Nanobody side chains at the interface with the nitrite reductase small subunit

The nanobody studied here covers a patch of the nitrite reductase (NADH) small subunit formed by strands near the N-terminus, their adjoining loops and a C-terminal helix. All structures are predictions, and each change in binding is a computer model's judgment of them, not a measurement.

Target: MENNWIAIGHIDDIPLRGARCVKTPQGKIAVFRTAENEVFAIEDHCPHKGGPLSQGIVHGKAVTCPLHNWVISLESGKALGADEGAVATIDIRNEAGALSIRLTHQMMAAAE

Starting nanobody: QVQLVESGGGLVQAGGSLRLSCAASGFTFSVWRMEWYRQAPGKEREGVADISPDGHGTRYADSVKGRFTISRDNAKNTVYLQMNSLKPEDTAVYYCNVNIVSGDWELNTYWGQGTQVTVSA

This is the structural model for those sequences.
């Protein structure tokens, strides 16, 4: 089992059908909370022109990018329908409301 | 202020042992994963080992498995790296590292100054 989990906060810190970002030196990670209290973490960078997915509309297990209305699966990070593209997903777990993400050494180590 | 101070480096012959320490202050040590990295001259910094907050989950780079042991003492705010069966290729500056996520959901990365380990043939 991987043991590189980093505690980030609590699910109550995320609005229902909304997101909250983890700010890192390498960029933002959007953490989404669905109406069913499921959580998903993806890069906050829409495949189409980099729009901030964290500001998008969450519906079901998807988010609609605010810039050009691309629909991105929160589970896979892939664009749905006729659109093409993907964002990286980040492993996240919810233990009784306590949230943790799993970052690789590459994502946490500062570039020299 | 987060502060990490490594110690215990030095010159040792191949096959020898060293124990590195990293004294931590300025944060709640027991809730964060601690990591060791190393950087040899002219090379990129690479991960060596890490340890979970409670001390029971450990992970090692393949190049050091079976020779190095990471441990921590949460009462002393200190993480250790026991290095056995040292090889010349272990020569590097060794760094202690912690990634802390603030209540503001901001990830900050902190490094110590490093301690030099030199393994002679």
């Amino acid at each position: 089992m991987e043991n590189n989990w980093i505690a980030i906060g609590h699910i109550d810190d995320i609005p229902l059908r909304g997101a909250r970002c983890v700010k890192t030196p390498q960029g933002k990670i959007a953490v989404f909370r669905t109406a069913e209290n499921e959580v998903f973490a993806i890069e906050d960078h829409c495949p189409h022109k980099g729009g901030p997915l964290s500001q998008g509309i969450v519906h079901g297990k998807a988010v609609t990018c605010p810039l050009h209305n691309w629909v991105i699966s929160l589970e896979s990070g892939k664009a749905l329908g006729a659109d093409e593209g993907a964002v990286a997903t980040i492993d996240i777990r919810n233990e009784a409301g306590a949230l943790s993400i799993r970052l690789t050494h590459q994502m946490m180590a500062a570039a020299e | 202020q987060v502060q990490l101070v490594e110690s215990g480096g030095g010159l040792v012959q191949a096959g020898g042992s060293l124990r590195l320490s990293c004294a931590a202050s300025g944060f709640t040590f027991s809730v964060w994963r601690m990591e060791w990295y190393r950087q040899a001259p002219g090379k990129e910094r690479e991960g060596v080992a890490d340890i979970s907050p409670d001390g029971h989950g450990t992970r090692y780079a393949d190049s050091v498995k079976g020779r190095f042991t990471i441990s921590r003492d949460n009462a002393k705010n200190t993480v250790y790296l026991q290095m056995n069966s040292l090889k010349p290729e272990d020569t590097a500056v060794y760094y202690c590292n912690v990634n802390i996520v603030s209540g503001d959901w901001e990830l900050n990365t902190y490094w110590g100054q490093g301690t030099q380990v030199t393994v002679s043939a």

Numbering is sequential along each chain, with no antibody scheme. Every candidate carries swaps in the nanobody and is compared with the template, the best design so far.

1. D50S in CDR2 and E106N in CDR3 leave the score about level. Serine gives up the aspartate's hydrogen bond to target H105, while asparagine rests against target K23 as glutamate did. Neither acid seems essential, and the template stays.

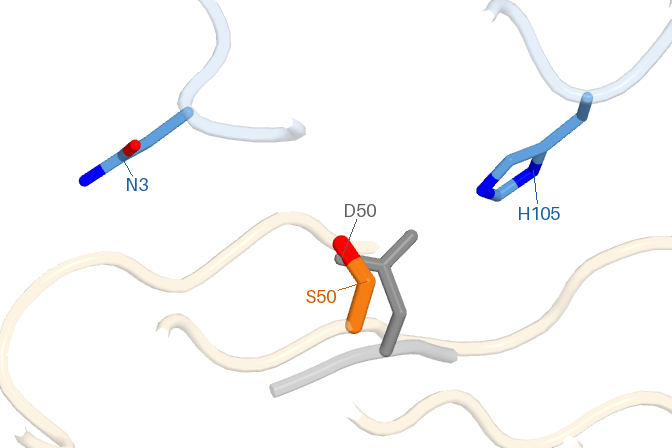
D50S near target N3 and H105, with the old side chain gray, the new one orange and target residues blue. The close-ups each come from a single predicted structure, whose polar contacts are dashed; a bond that most other predictions lack is treated as absent in the text.

2. Pairing S102N with E106Y, both in CDR3, makes no appreciable difference. S102 only grazes target I8, and asparagine finds no lasting partner. Tyrosine takes over the packing on target K23, so the ring brings no evident advantage.

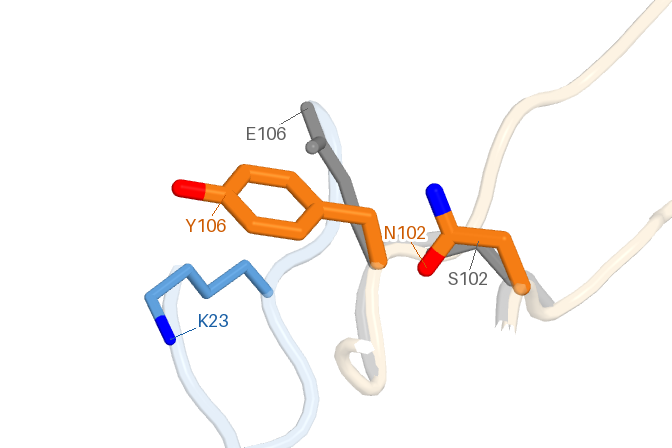
E106Y and S102N, with target K23.

3. With V101L and T109L in CDR3, the candidate is inferior by the score. In the template, V101 packs against target I8 and T109 hydrogen-bonds to the backbone of target M108. Leucine is bulkier than either and cannot make that bond, but the candidate has no reliable pose to show which swap matters.

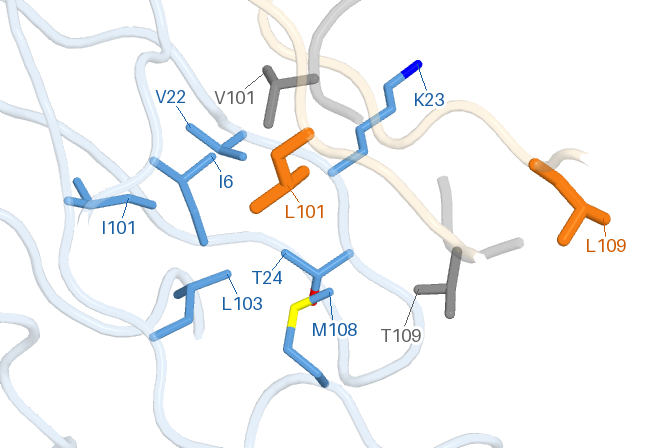
V101L and T109L amid target residues including I6, T24 and M108.

4. L107Y in CDR3 scores on a par with the template. Tyrosine keeps the backbone pairing with target K23 and the packing on T24, and reaches target I6 and L103 as the pose shifts. A ring is tolerated here, though the added contacts bring no net gain.

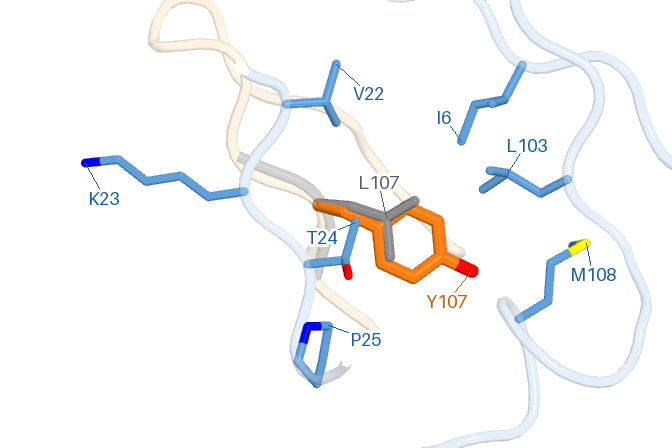
L107Y among target residues including I6, K23, T24 and L103.

5. The CDR3 swap N99D is also a draw. Asparagine lies against target M108, whereas aspartate just brushes target I6. Fresh contacts from nanobody D50 and R59 to target N3 may offset that loss. The starting design remains the template.

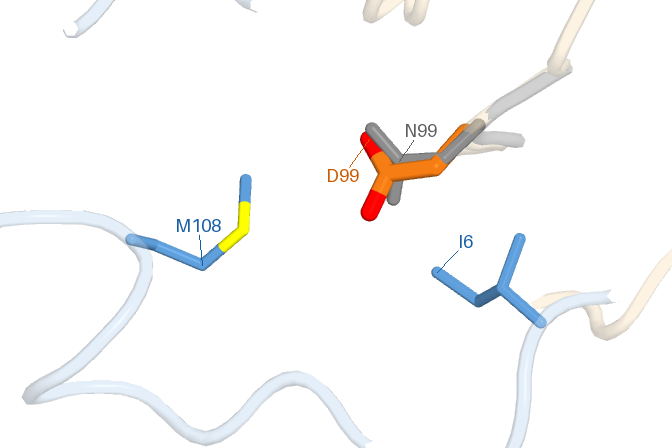
N99D beside target I6 and M108.

6. N99I with G103E, both in CDR3, is superior by the score. Isoleucine keeps the contact with target M108, plausibly suiting methionine better than a polar amide does. Position 103 goes from skimming target R20 to forming a backbone hydrogen bond with it, and nanobody R59 gains a bond to target N4. The credit cannot be divided, and both swaps enter the template.

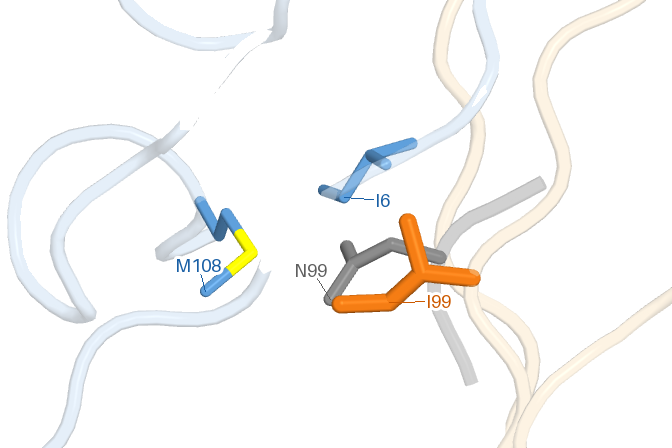
N99I beside target I6 and M108.

7. Combining framework G47L with CDR3 E106G gives a far inferior score. G47 has no stable target contact, while E106 leans on target K23. One swap adds bulk and the other removes a side chain, but without a dependable pose the cause stays open.

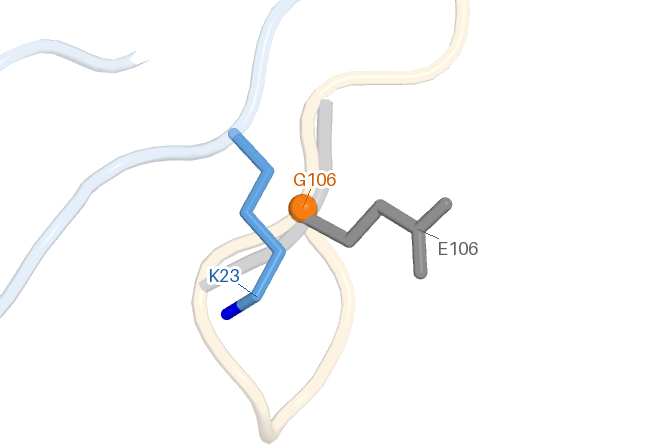
E106G next to target K23.

8. The CDR3 trio V101D, W105F and E106D is far inferior by the score, and no convincing pose emerges. In the template, W105 nestles among target I8, G9, D13, I14, R20, C21, V22 and V31 and hydrogen-bonds to the I8 backbone. Phenylalanine is smaller and lacks the ring NH. V101D also puts charge where valine met I8, and E106D shortens the side chain on target K23, so any of them could contribute.

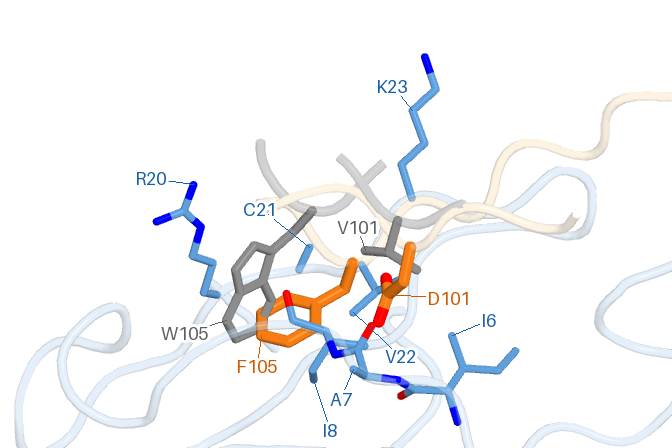
W105F and V101D, laid onto the template's pose, with target residues including I8, R20 and V22.

9. Framework V48L, joined by E106G and T109F in CDR3, proves superior by the score. T109 had come to touch target M108 and A110 only lightly, whereas phenylalanine packs against P25 and M108, a plausible nonpolar seat for a ring. L48 merely grazes target M1, and G106 nearly lets go of K23. Nanobody V101 and L107 also gain target I6 and V22, respectively. All three swaps are carried forward, with none singled out. Since E106G is tolerated here, G47L becomes the likelier culprit in candidate 7.

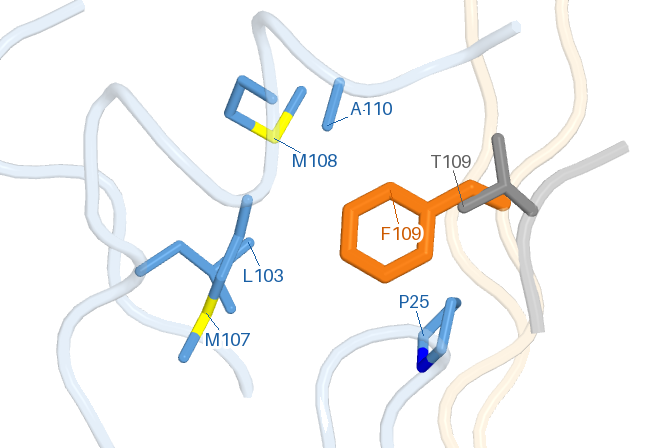
T109F with target residues including P25, M108 and A110.

10. On its own, L107A in CDR3 is far inferior by the score. The backbone pairing with target K23 survives, but alanine cannot reach V22 and T24 as leucine does. Nanobody E35, R59 and V101 lose contacts too. Given the tolerance for tyrosine, this site appears to need nonpolar bulk.

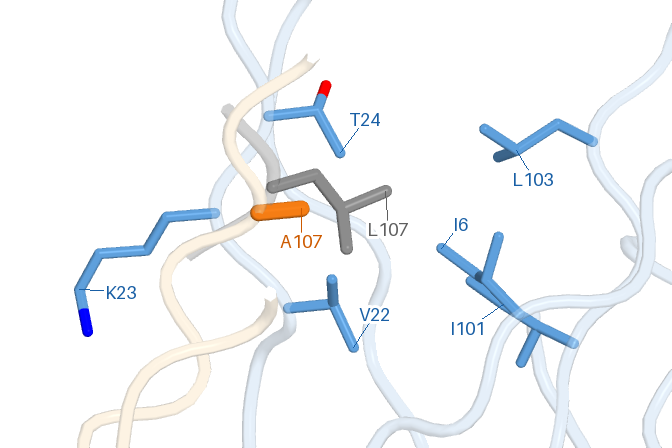
L107A facing target residues including V22, K23 and T24.

11. N97L, at the base of CDR3, earns a superior score. Both side chains make only glancing contact with target M108, so local packing does not explain the gain. Elsewhere, nanobody W111 adds a hydrogen bond to the backbone of target A111 while I99 leaves M108, hinting at a small resettling. L97 joins the template.

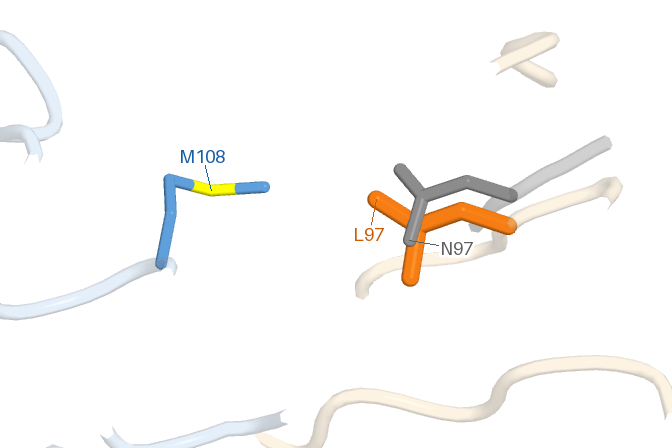
N97L near target M108.

12. F109Y adds a hydroxyl in CDR3, and the result is far inferior by the score. Either ring packs on target P25, M108 and A111. Nanobody L107 gains target L103, but R33, R59 and V101 lose contacts with target N4, M1 and I6, respectively. The hydroxyl may sit poorly in these nonpolar surroundings, although the ring's own contacts show no reason for the drop.

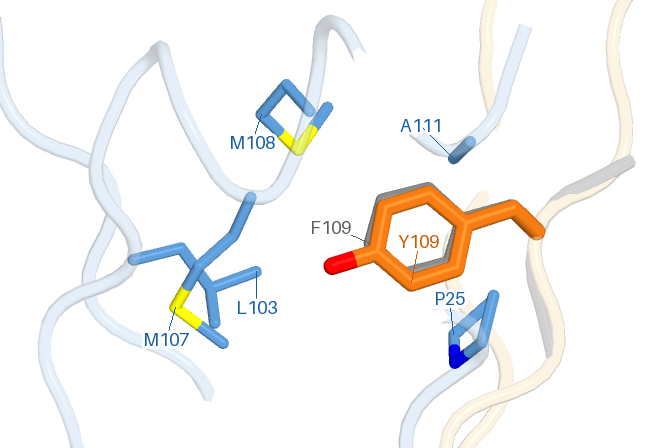
F109Y among target residues including P25, M108 and A111.

13. Framework G47R and L48E, together with CDR3 L97A, yield an inferior score. Unlike glycine, arginine packs on target M1 and bonds to the E2 backbone. Position 48 still only skims M1, and alanine loses the faint touch on target M108. Nanobody R33 forfeits its bonds to target N4 and W5, and R59 leaves M1, losses that may outweigh the new contacts.

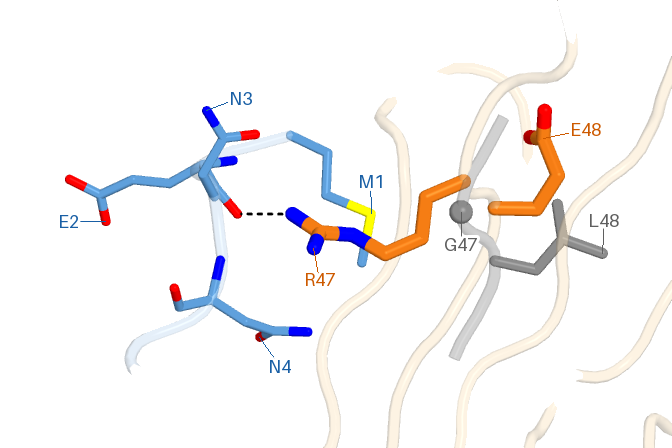
G47R and L48E by target M1, E2, N3 and N4.

14. The score rates L107P in CDR3 far inferior, with no trustworthy pose. The template's leucine lies against target I6, V22 and T24 and pairs its backbone with K23. Proline has no backbone NH and bends the chain, so it probably disturbs both packing and pairing.

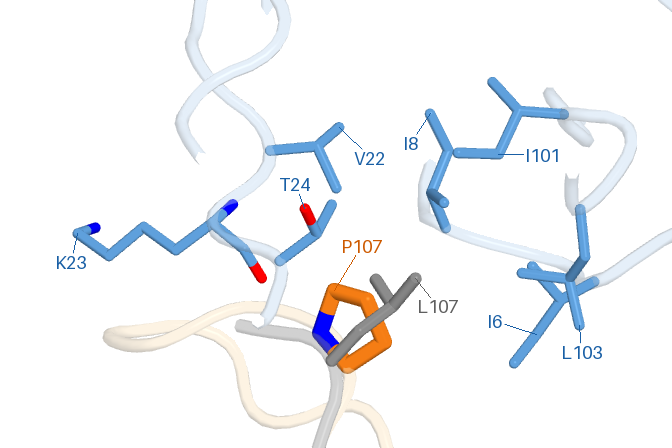
L107P, laid onto the template's pose, with target residues including I6, V22, K23 and T24.

15. W105Y, alone in CDR3, is far inferior by the score and leaves the pose uncertain. Tyrosine is aromatic and can donate a hydrogen bond, yet its shape differs from tryptophan's. Like phenylalanine, it probably cannot both fill the pocket and bond to the backbone of target I8.

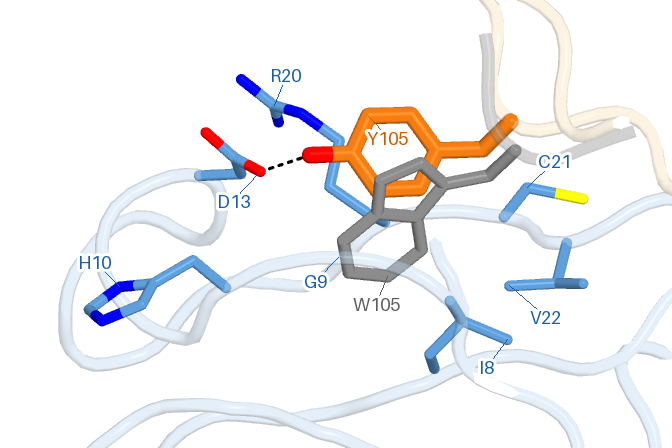
W105Y with target residues including I8, D13, R20 and V22.

16. A candidate carrying framework L48I plus I99V and L107R in CDR3 comes out far inferior by the score. L48 hardly meets the target, I99 now packs on target I6, and L107 covers I6, V22 and T24. Placing arginine's charge on that largely nonpolar patch is the likeliest problem, but there is no reliable pose and no swap is isolated.

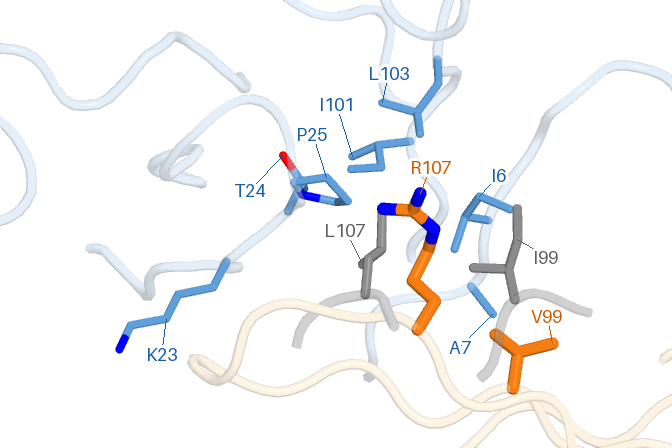
L107R and I99V with target residues including I6, K23 and T24.

17. For V101Y in CDR3, the score is inferior. Valine sits against target I6 and I8, whereas tyrosine moves to A7, packing on it and bonding to its backbone. The pose shifts: nanobody D104 gains a salt bridge to target R20, but R33 loses target N4 and W5, and Y37 loses M108. The ring seems too large for valine's place.

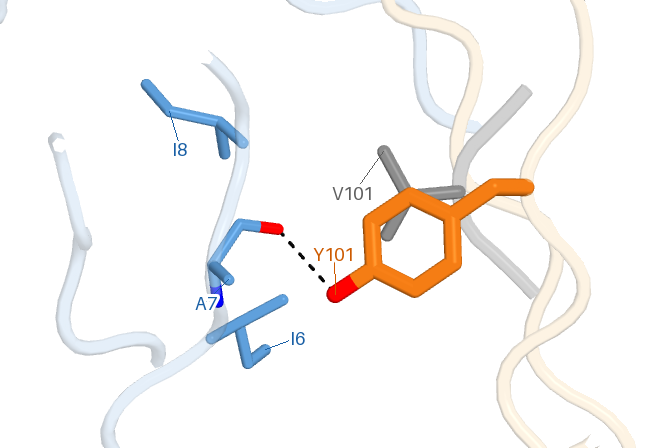
V101Y beside target I6, A7 and I8.

The best design is candidate 11, which carries V48L, N97L, N99I, G103E, E106G and T109F. It is far superior to the start by the score, and its interface is predicted with confidence.

Final nanobody: QVQLVESGGGLVQAGGSLRLSCAASGFTFSVWRMEWYRQAPGKEREGLADISPDGHGTRYADSVKGRFTISRDNAKNTVYLQMNSLKPEDTAVYYCLVIIVSEDWGLNFYWGQGTQVTVSA

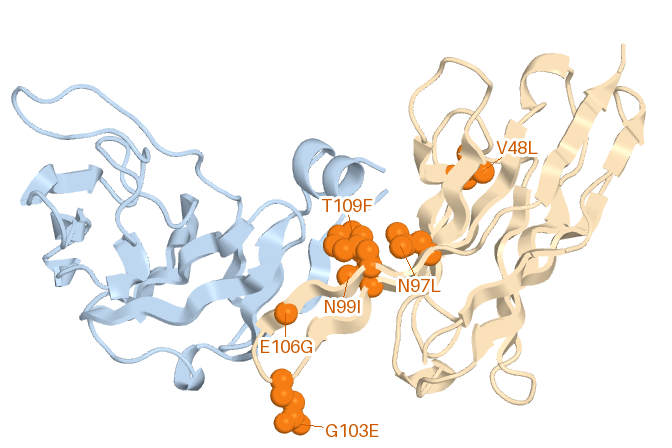
The final complex, with the target pale blue, the nanobody pale orange and side chains that differ from the start as orange spheres.

The predictions favor a binder that grips this target mainly through CDR3. They favor tryptophan at 105, filling the pocket around target I8 and V22, and a large uncharged residue at 107, with both backbones paired to target K23. Compact valine suits 101, against target I6 and I8, and phenylalanine suits 109, against target P25, M108 and A111. Leucine at 97 helps for unclear reasons, while I99 and E103 are supported only as a pair. Around this core, nanobody R33, E35 and R59 bond to the target's N-terminal segment, D104 forms a salt bridge with target K23, and Y37 and W111 rest on target M108. Position 106 appears permissive.

The predictions argue against smaller rings at 105, alanine or proline at 107, and tyrosine at 101 or 109. With less certainty, because the swaps came in groups, they also disfavor charge at 101 or 107 and bulk at 47.